A minibinder against an actinomycete ferric siderophore reductase domain protein

The target is a ferric siderophore reductase C-terminal domain-containing protein from Actinomycetes, and the binder is a 72-residue minibinder. All structures and binding outcomes here are computed predictions, untested by experiment.

Target sequence: MSEFSEVLEALRRVRGINPFFALDVGRPDETWLPGTALLEGPALKTTIDAIATRYKAEEPRVAASLFFLSYTARLLSPLTAANMPIDIRPENLWWQHHPVNGLSVRIELPQLGPAAPEALEPVVEAIQRVTPVARGLLWGNAMSNIAGALKMVVRARMLTAEEAELRGNRLMSSPPFEQAGEFLSIPGDLGFLRRSCCLYYRVAAGGKCGDCPLVK

Starting binder: MTLKEYFSKEIFPAFTPQEALLFKENEYEFYKMRRNFLKLDIKSEKDPKRIKDFEEALKAIEEYLEEYEKNN

Structure prediction before any mutation:
């Protein structure tokens, strides 16, 4: 089976969990931006500002945190569920932001690429250039999405809780996920408590994520 | 108790980021996903009291989804 076929098969297998796991493949229409537009030019800041307006976020870093949470929810959910280093580098991405429908992403080629931290690093740096947000908060958002994806795969009966915890702990044994949080052993389920809050509770009508340290 | 109250009070603190985003951005898809998980939970749960609670939640979700689909 070719690499492209293996990636397509894996993405097909996992897309039924919820829309965040339904990563589409192929070049989109001309209303979409290339992933490299995240790295330079005005589109990233314009999008973060639009998120700030939509959610009435009074601090720029709150909107930046939500952007990256949404971005990694859509990329790391299918990547984690597929358990493959699917190429999510900006050079292999297309994206758009709709004022009502929110962020959408897709990959152009169903190929393998670098590990997720390497693929995401340019986007983390780009966000930091346009907003005063901490790297640790952004990497915490990414790890929270990985942990959430593992939990949902376990709940879908596609992976055991024990194997999911092993995978998550392996990721947290090296940068940038060191000390991002800890798993909670629950029979037949998987809990996760992150070290930092995603700031989601600071948007209008928002709630706290279940793994947020402020939930107590 | 309403469906929204149930998930806001009993379960919301346990939401993953994806679930929190769905609950805010696309309630319909959120409840479709929760329906599927509840069906699996009912099949695997052994405590009759928990099964009854899951079945009540499932009924509430199915009523929400039927009403939504009728109006959309």
């Amino acid at each position: 089976m070719s690499e492209f076929s293996e990636v397509l098969e894996a993405l097909r297998r996992v897309r039924g969990i919820n829309p965040f796991f339904a990563l589409d493949v192929g070049r989109p229409d001309e209303t979409w931006l290339p992933g490299t537009a995240l790295l330079e030019g005005p589109a990233l800041k314009t999008t973060i500002d639009a998120i700030a307006t939509r959610y009435k976020a009074e601090e720029p870093r709150v909107a930046a945190s939500l952007f990256f949470l949404s971005y990694t929810a859509r990329l790391l959910s299918p990547l984690t569920a597929a358990n493959m280093p699917i190429d999510i580098r900006p050079e292999n991405l297309w994206w758009q932001h709709h004022p009502v429908n929110g962020l959408s992403v897709r990959i152009e080629l169903p190929q393998l690429g670098p590990a997720a931290p390497e693929a995401l690093e340019p986007v983390v740096e780009a966000i930091q250039r346009v907003t005063p947000v901490a790297r640790g908060l952004l990497w915490g958002n990414a790890m929270s999405n990985i942990a959430g994806a593992l939990k949902m795969v376990v709940r879908a009966r596609m992976l055991t809780a024990e194997e999911a915890e092993l995978r998550g702990n392996r990721l947290m044994s090296s940068p940038p996920f060191e000390q991002a949080g800890e798993f909670l052993s629950i029979p037949g389920d998987l809990g996760f408590l992150r070290r930092s809050c995603c700031l989601y509770y600071r948007v209008a009508a928002g709630g706290k994520c279940g793994d947020c340290p402020l939930v107590k | 108790m309403t469906l929204k109250e149930y998930f806001s009070k009993e379960i919301f603190p346990a939401f993953t980021p994806q679930e929190a985003l769905l609950f805010k951005e696309n309630e319909y898809e959120f409840y479709k996903m929760r329906r599927n998980f509840l069906k699996l939970d009912i099949k695997s749960e052994k405590d009759p009291k928990r099964i009854k609670d899951f079945e009540e939640a499932l009924k509430a979700i199915e009523e929400y989804l039927e009403e939504y689909e009728k109006n959309n």

The starting design meets the target mainly through its second and third helices. On binder helix 2, P17, Q18, L21 and L22 lie against a surface that includes target F20, L69 and N145, while the preceding loop reaches target M152 and G210. Binder helix 3 runs from target P19 past M152 to the basic pair R155 and R157. Each trial modifies the baseline, meaning the best design so far, and is compared with it.

Trial 1. F37D replaces a helix 3 phenylalanine that rests on target M152, R155 and A156. Predicted binding by the variant trails that of the baseline. The aspartate forms a salt bridge and a backbone hydrogen bond with target R155 but leaves M152 and A156. The ion pair apparently cannot repay the lost nonpolar contact.

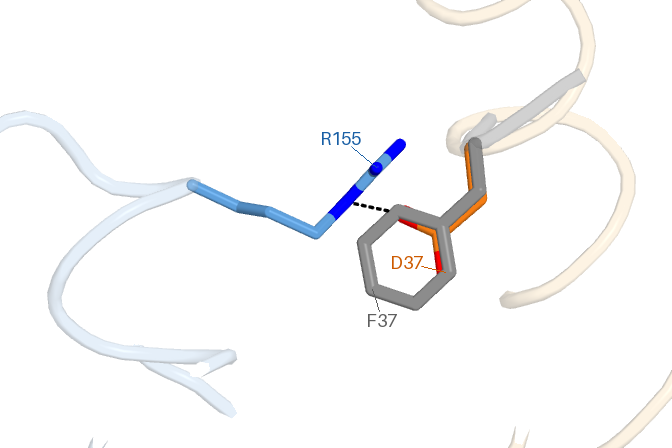
F37D beside target R155, with the old binder laid onto the new pose, the old side chain gray, the new one orange and the target residue blue. Dashes in these pictures mark polar contacts in a single prediction; a bond that most other predictions lack is treated as absent in the text.

Trial 2. F37L exchanges the same ring, seated on target M152, R155 and A156, for a smaller hydrophobic side chain. Modeling suggests that the binder loses affinity. Leucine touches only target R155, and binder D41 loses its salt bridge to that arginine while binder E19 gains one. Hydrophobicity seems insufficient without the reach of the ring.

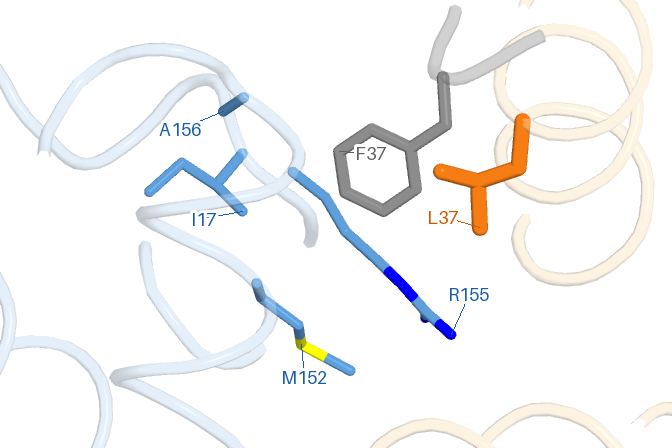
F37L among target I17, M152, R155 and A156.

Trial 3. D41N neutralizes a helix 3 aspartate that pairs with target R155 and R157. Given this substitution, the variant is expected to fall far short of the baseline. Asparagine finds no lasting partner, and binder F37 and L40 both lose touch with target A156. Since the amide is nearly the size of the acid, the missing charge is the likely cause.

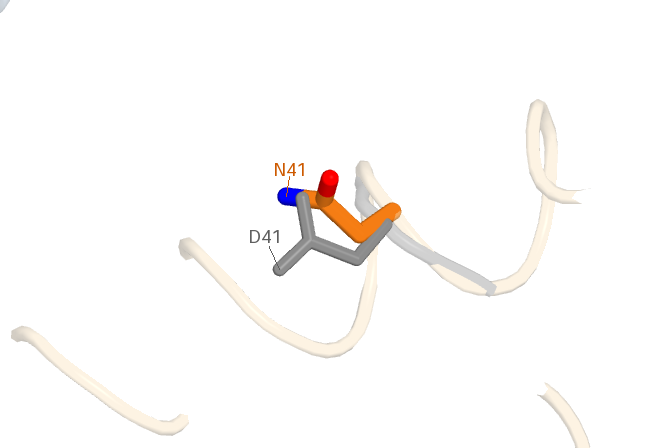
D41N, with the old binder laid onto the new pose and no target residue near enough to draw.

Trial 4. E29I places a branched hydrocarbon on helix 3 where glutamate lies against target P19. Should it be adopted, the target is predicted to be held far more weakly. The binder can no longer be placed reliably. The acid may matter to the wider electrostatics or to the helix, but its contact with proline hardly explains so large an effect.

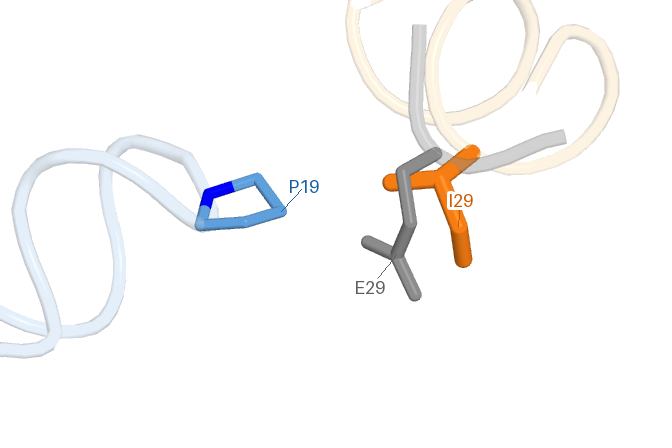
E29I next to target P19.

Trial 5. L22D puts an acid in place of the helix 2 leucine covering target N18, P19 and F20. Computed binding by this variant lags far behind that of the baseline, and no dependable arrangement of the complex emerges. A carboxylate would probably have to shed water against the proline and phenylalanine rings with little compensation.

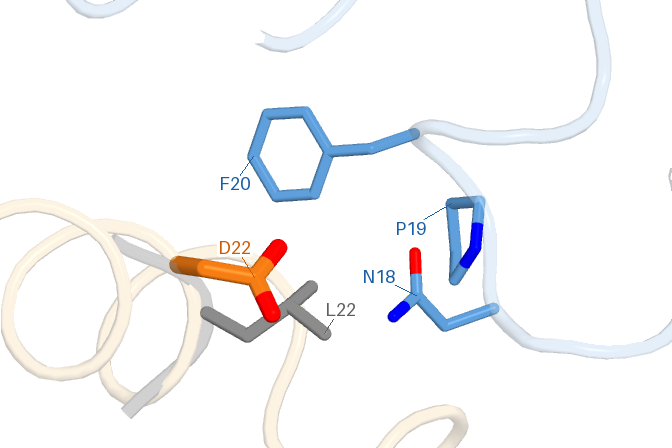
L22D near target N18, P19 and F20, with the variant laid onto the earlier design's pose.

Trial 6. L40W enlarges a helix 3 leucine that touches target A156 and R157 and hydrogen-bonds to the latter through its backbone. Modeling indicates a loss of affinity. Tryptophan contacts only target R157, and binder D41 and S44 lose their polar links to that arginine. The bulky indole may disturb the way its neighbors hold the guanidinium group.

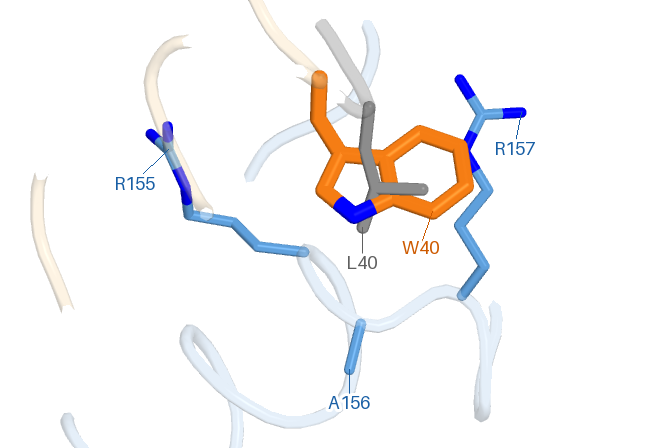
L40W beside target R155, A156 and R157.

Trial 7. D41A removes the carboxylate that bridges target R155 and R157. With alanine here, the variant is expected to bind far less well than the baseline. Its position on the target becomes uncertain. Taken with the asparagine result, this suggests that the site needs a negative charge.

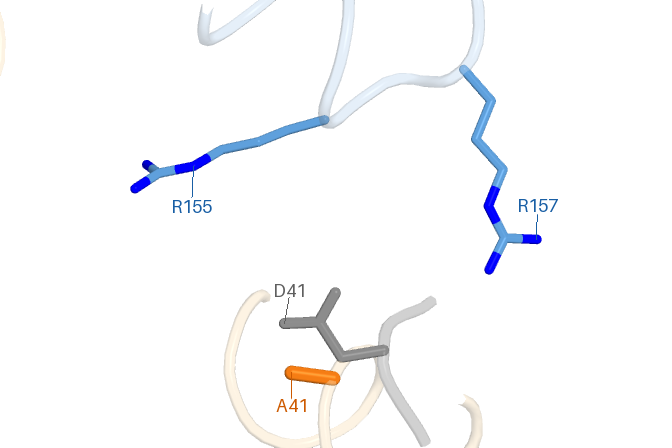
D41A with target R155 and R157.

Trial 8. E29K reverses the charge of the glutamate next to target P19. Should lysine take its place, the predicted hold on the target becomes much weaker. No trustworthy binding geometry is found. Isoleucine and lysine both remove the acid, which hints at a role for its charge, although no direct charged partner is evident on the target.

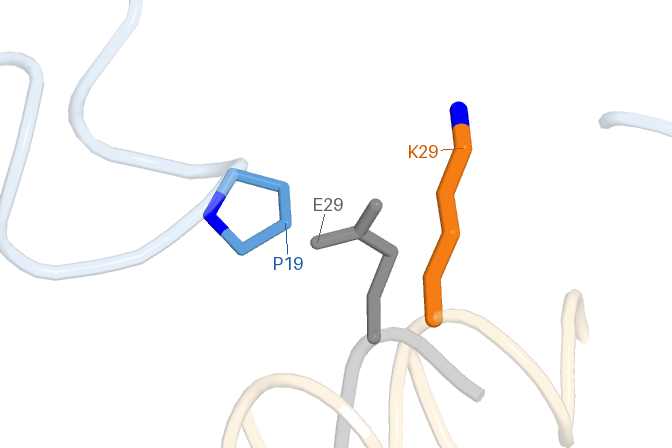
E29K next to target P19.

Trial 9. R34M replaces a helix 3 arginine lying close to target R155. Predicted binding by the variant surpasses that of the baseline, and R34M is carried forward. Methionine makes no steady contact, while binder L21 and K24 lose touch with target L69 and Y55, respectively. The gain most plausibly comes from relieving repulsion between like charges.

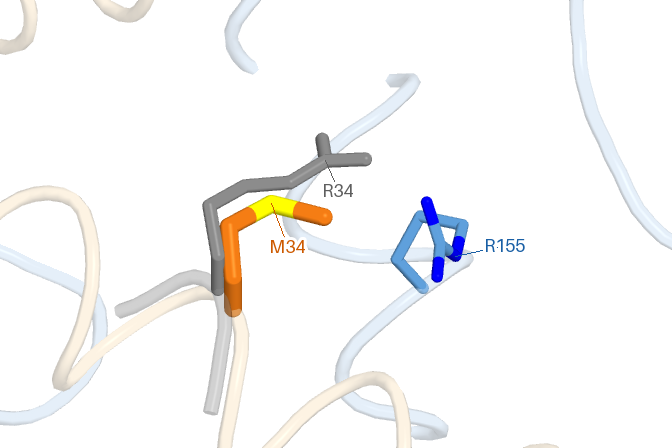
R34M near target R155.

Trial 10. F37D, now made alongside binder M34, again removes the ring from target M152, R155 and A156. Modeling suggests a large loss of affinity. Aspartate pairs with target R155, but binder L22 comes away from target N18 and P19, as in trial 1. The ring may thus help seat the binder beyond its own patch.

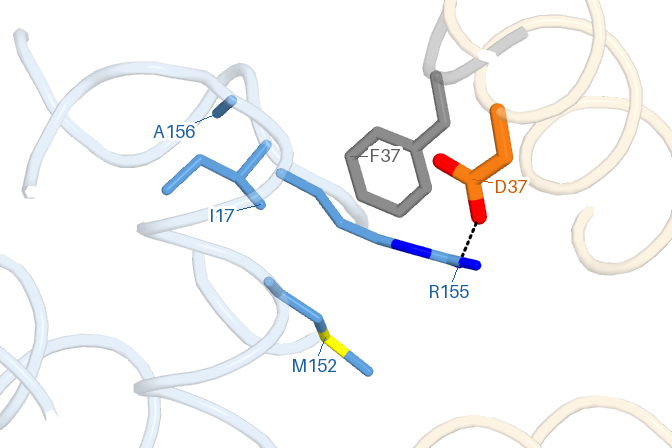
F37D among target I17, M152, R155 and A156.

Trial 11. F15L+K24R+S44E alters three regions of the binder. In the loop, F15 shares a backbone hydrogen bond with target G210; on helix 2, K24 grazes target Y200 and A205; on helix 3, S44 hydrogen-bonds to target R157. Given these substitutions, the variant is expected to surpass the baseline, and all three are kept. Binder R24 lies against target Y55 and Y200, and binder E44 forms a salt bridge with target R157. Binder L15 has no persistent contact, and neighboring T16 loses its packing. A flat guanidinium suits aromatic rings and an acid suits the basic patch, but no substitution can be credited alone.

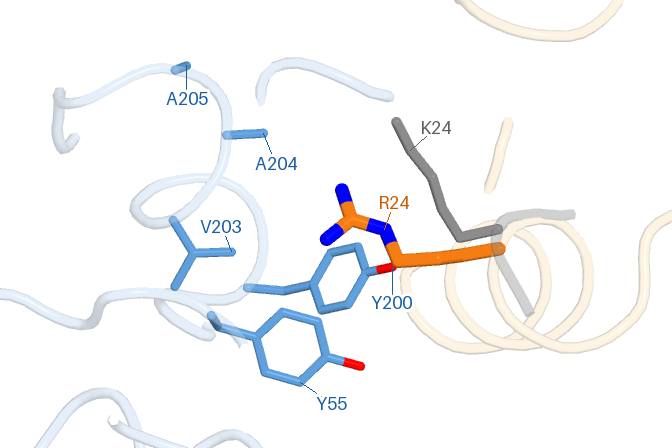
K24R among target Y55, Y200, V203, A204 and A205.

Trial 12. S8Y adds an aromatic ring on helix 1, where serine has no regular contact with the target. Should it be adopted, the target is predicted to be held about equally tightly, so the baseline keeps serine. Tyrosine also finds no partner, though binder L21 regains target L69. The position appears to lie outside the interface.

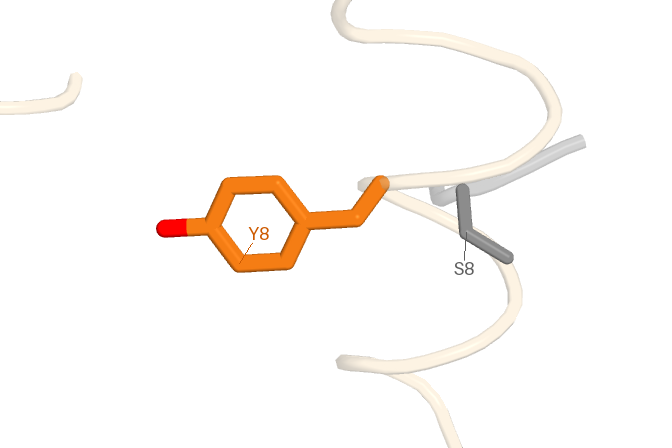
S8Y, with no target residue near enough to draw.

Trial 13. M34H replaces the helix 3 methionine, which does not steadily engage the target. Computed binding by the variant exceeds that of the baseline, and histidine is carried forward. It makes no steady contact either. Elsewhere, binder T16 returns to target G148, K151 and M152, while binder P17, Q18 and E19 give up interactions with target C198, N145 and K151, respectively. A mostly neutral histidine should still avoid the original repulsion, but the contacts do not clearly explain its advantage over methionine.

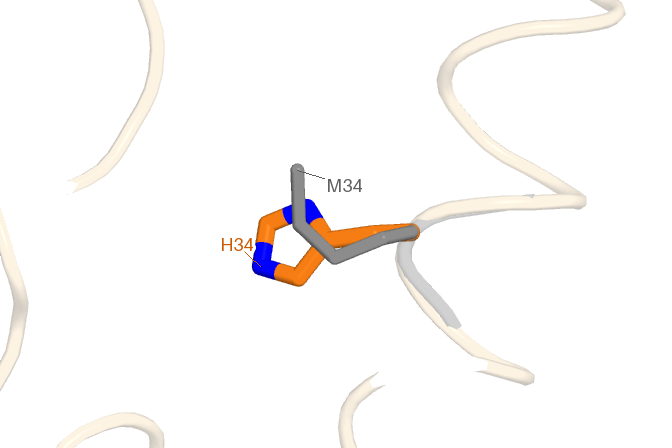
M34H, with no target residue close enough to be shown.

Trial 14. Q18E charges a helix 2 glutamine that nestles among target F20, N145, G148 and M152 and hydrogen-bonds to target S77 and the N145 backbone. Modeling points to a steep drop in affinity. The binder shifts, glutamate retains only target F20, and binder P17 leaves target S144 and N145. This enclosed site probably needs the amide, which can donate hydrogen bonds and costs less to bury than a carboxylate.

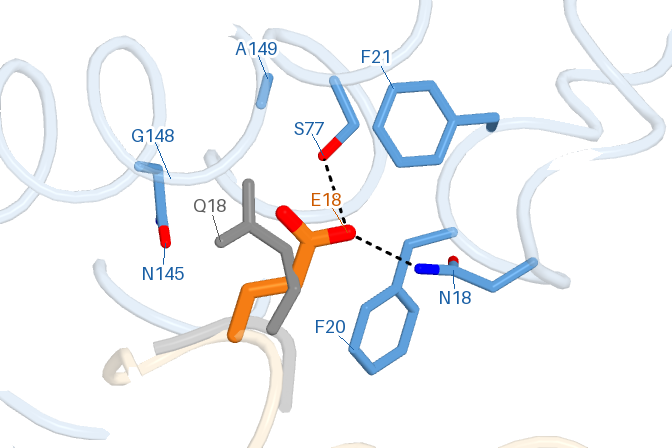
Q18E among target residues including F20, S77, N145 and G148.

Trial 15. T16S+L22Y+E44S trims the loop threonine on target G148, K151 and M152, enlarges the leucine on target N18, P19 and F20, and removes an acid paired with target R157. Given this combination, the variant is expected to fall far below the baseline. No reliable docked arrangement remains. Tyrosine may crowd the leucine site, but its effect cannot be separated from the loss of a methyl group and a charge.

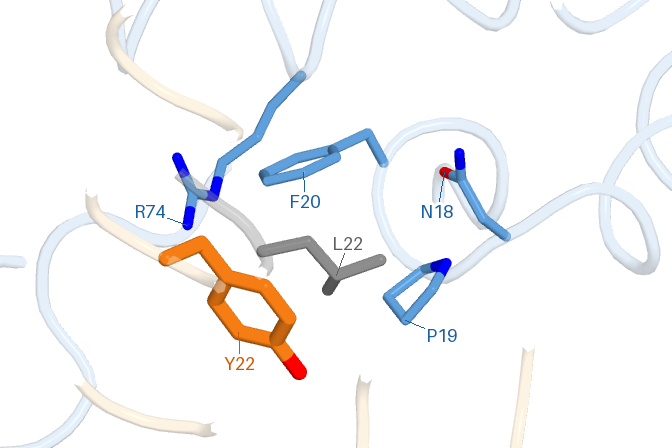
L22Y with target N18, P19, F20 and R74.

Trial 16. P13I+L21A+M33L changes a loop proline that brushes target G210, a helix 2 leucine on target F20 and L69, and a helix 3 methionine on target I17, N18 and M152. Should these be adopted, the modeled hold on the target weakens. Isoleucine remains peripheral, alanine does not reach target L69, and the new leucine misses target M152. Binder E25 also loses its salt bridge to target R74. Thinner nonpolar packing is a plausible cause, though the individual effects are unresolved.

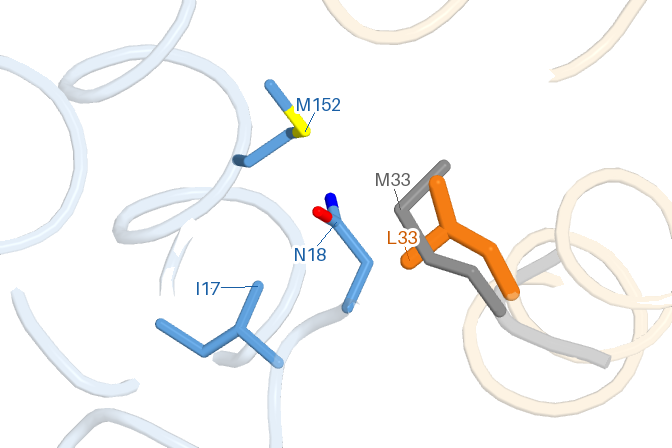
M33L beside target I17, N18 and M152.

Trial 17. P13A+E25R+D41K replaces the proline skimming target G210 and reverses two binder charges: E25 on helix 2, paired with target R74, and D41, paired with target R155 and R157. Predicted binding by the variant trails that of the baseline by a wide margin. Alanine only just reaches target K151, the new arginine faces target R74, and lysine has no stable partner. Binder F37 also leaves target M152 and A156. Electrostatic mismatch is the likely reason, although the trial isolates no single substitution.

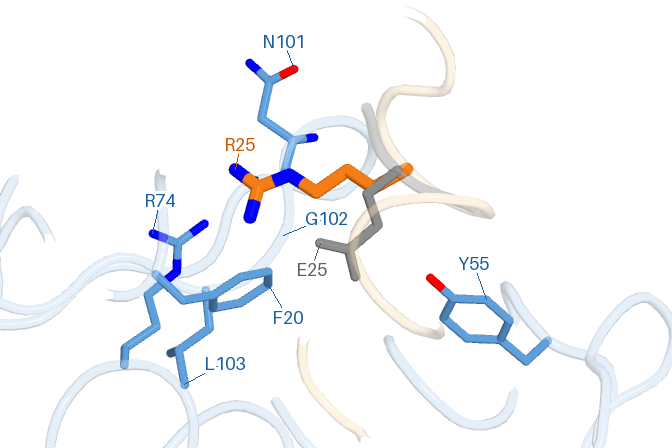
E25R among target residues including F20, Y55 and R74.

The best design overall is the baseline established in trial 13. It differs from the start by F15L+K24R+R34H+S44E, is predicted to bind far better, and has a confidently modeled interface.

Final binder: MTLKEYFSKEIFPALTPQEALLFRENEYEFYKMHRNFLKLDIKEEKDPKRIKDFEEALKAIEEYLEEYEKNN

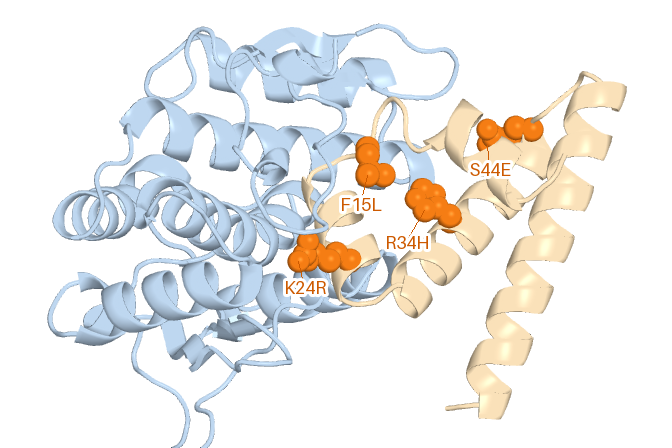
The final complex, with the target pale blue, the binder pale orange and the side chains that differ from the start as orange spheres.

The predictions favor a binder that places a neutral amide, Q18, against target S77 and N145, with close nonpolar packing around it. Leucine suits binder position 22, over target P19 and F20, and phenylalanine suits position 37, across target M152, R155 and A156. Binder L21 and M33 extend this surface, although they are tested only in combination.

Around that core, the predictions favor acids facing the target's arginines. The evidence is strongest for binder D41 at target R155 and R157. Binder E44 at target R157 and binder E25 at target R74 have support only from combined substitutions, as does binder R24 beside target Y55. On the binder, position 34 fares better with histidine or methionine than with arginine, and position 29 is best left as glutamate, for reasons that remain unclear. The models disfavor acids at binder positions 18, 22 and 37, a smaller side chain at 37, tryptophan at 40, loss of the charge at 41, and positive charge next to the target's arginines.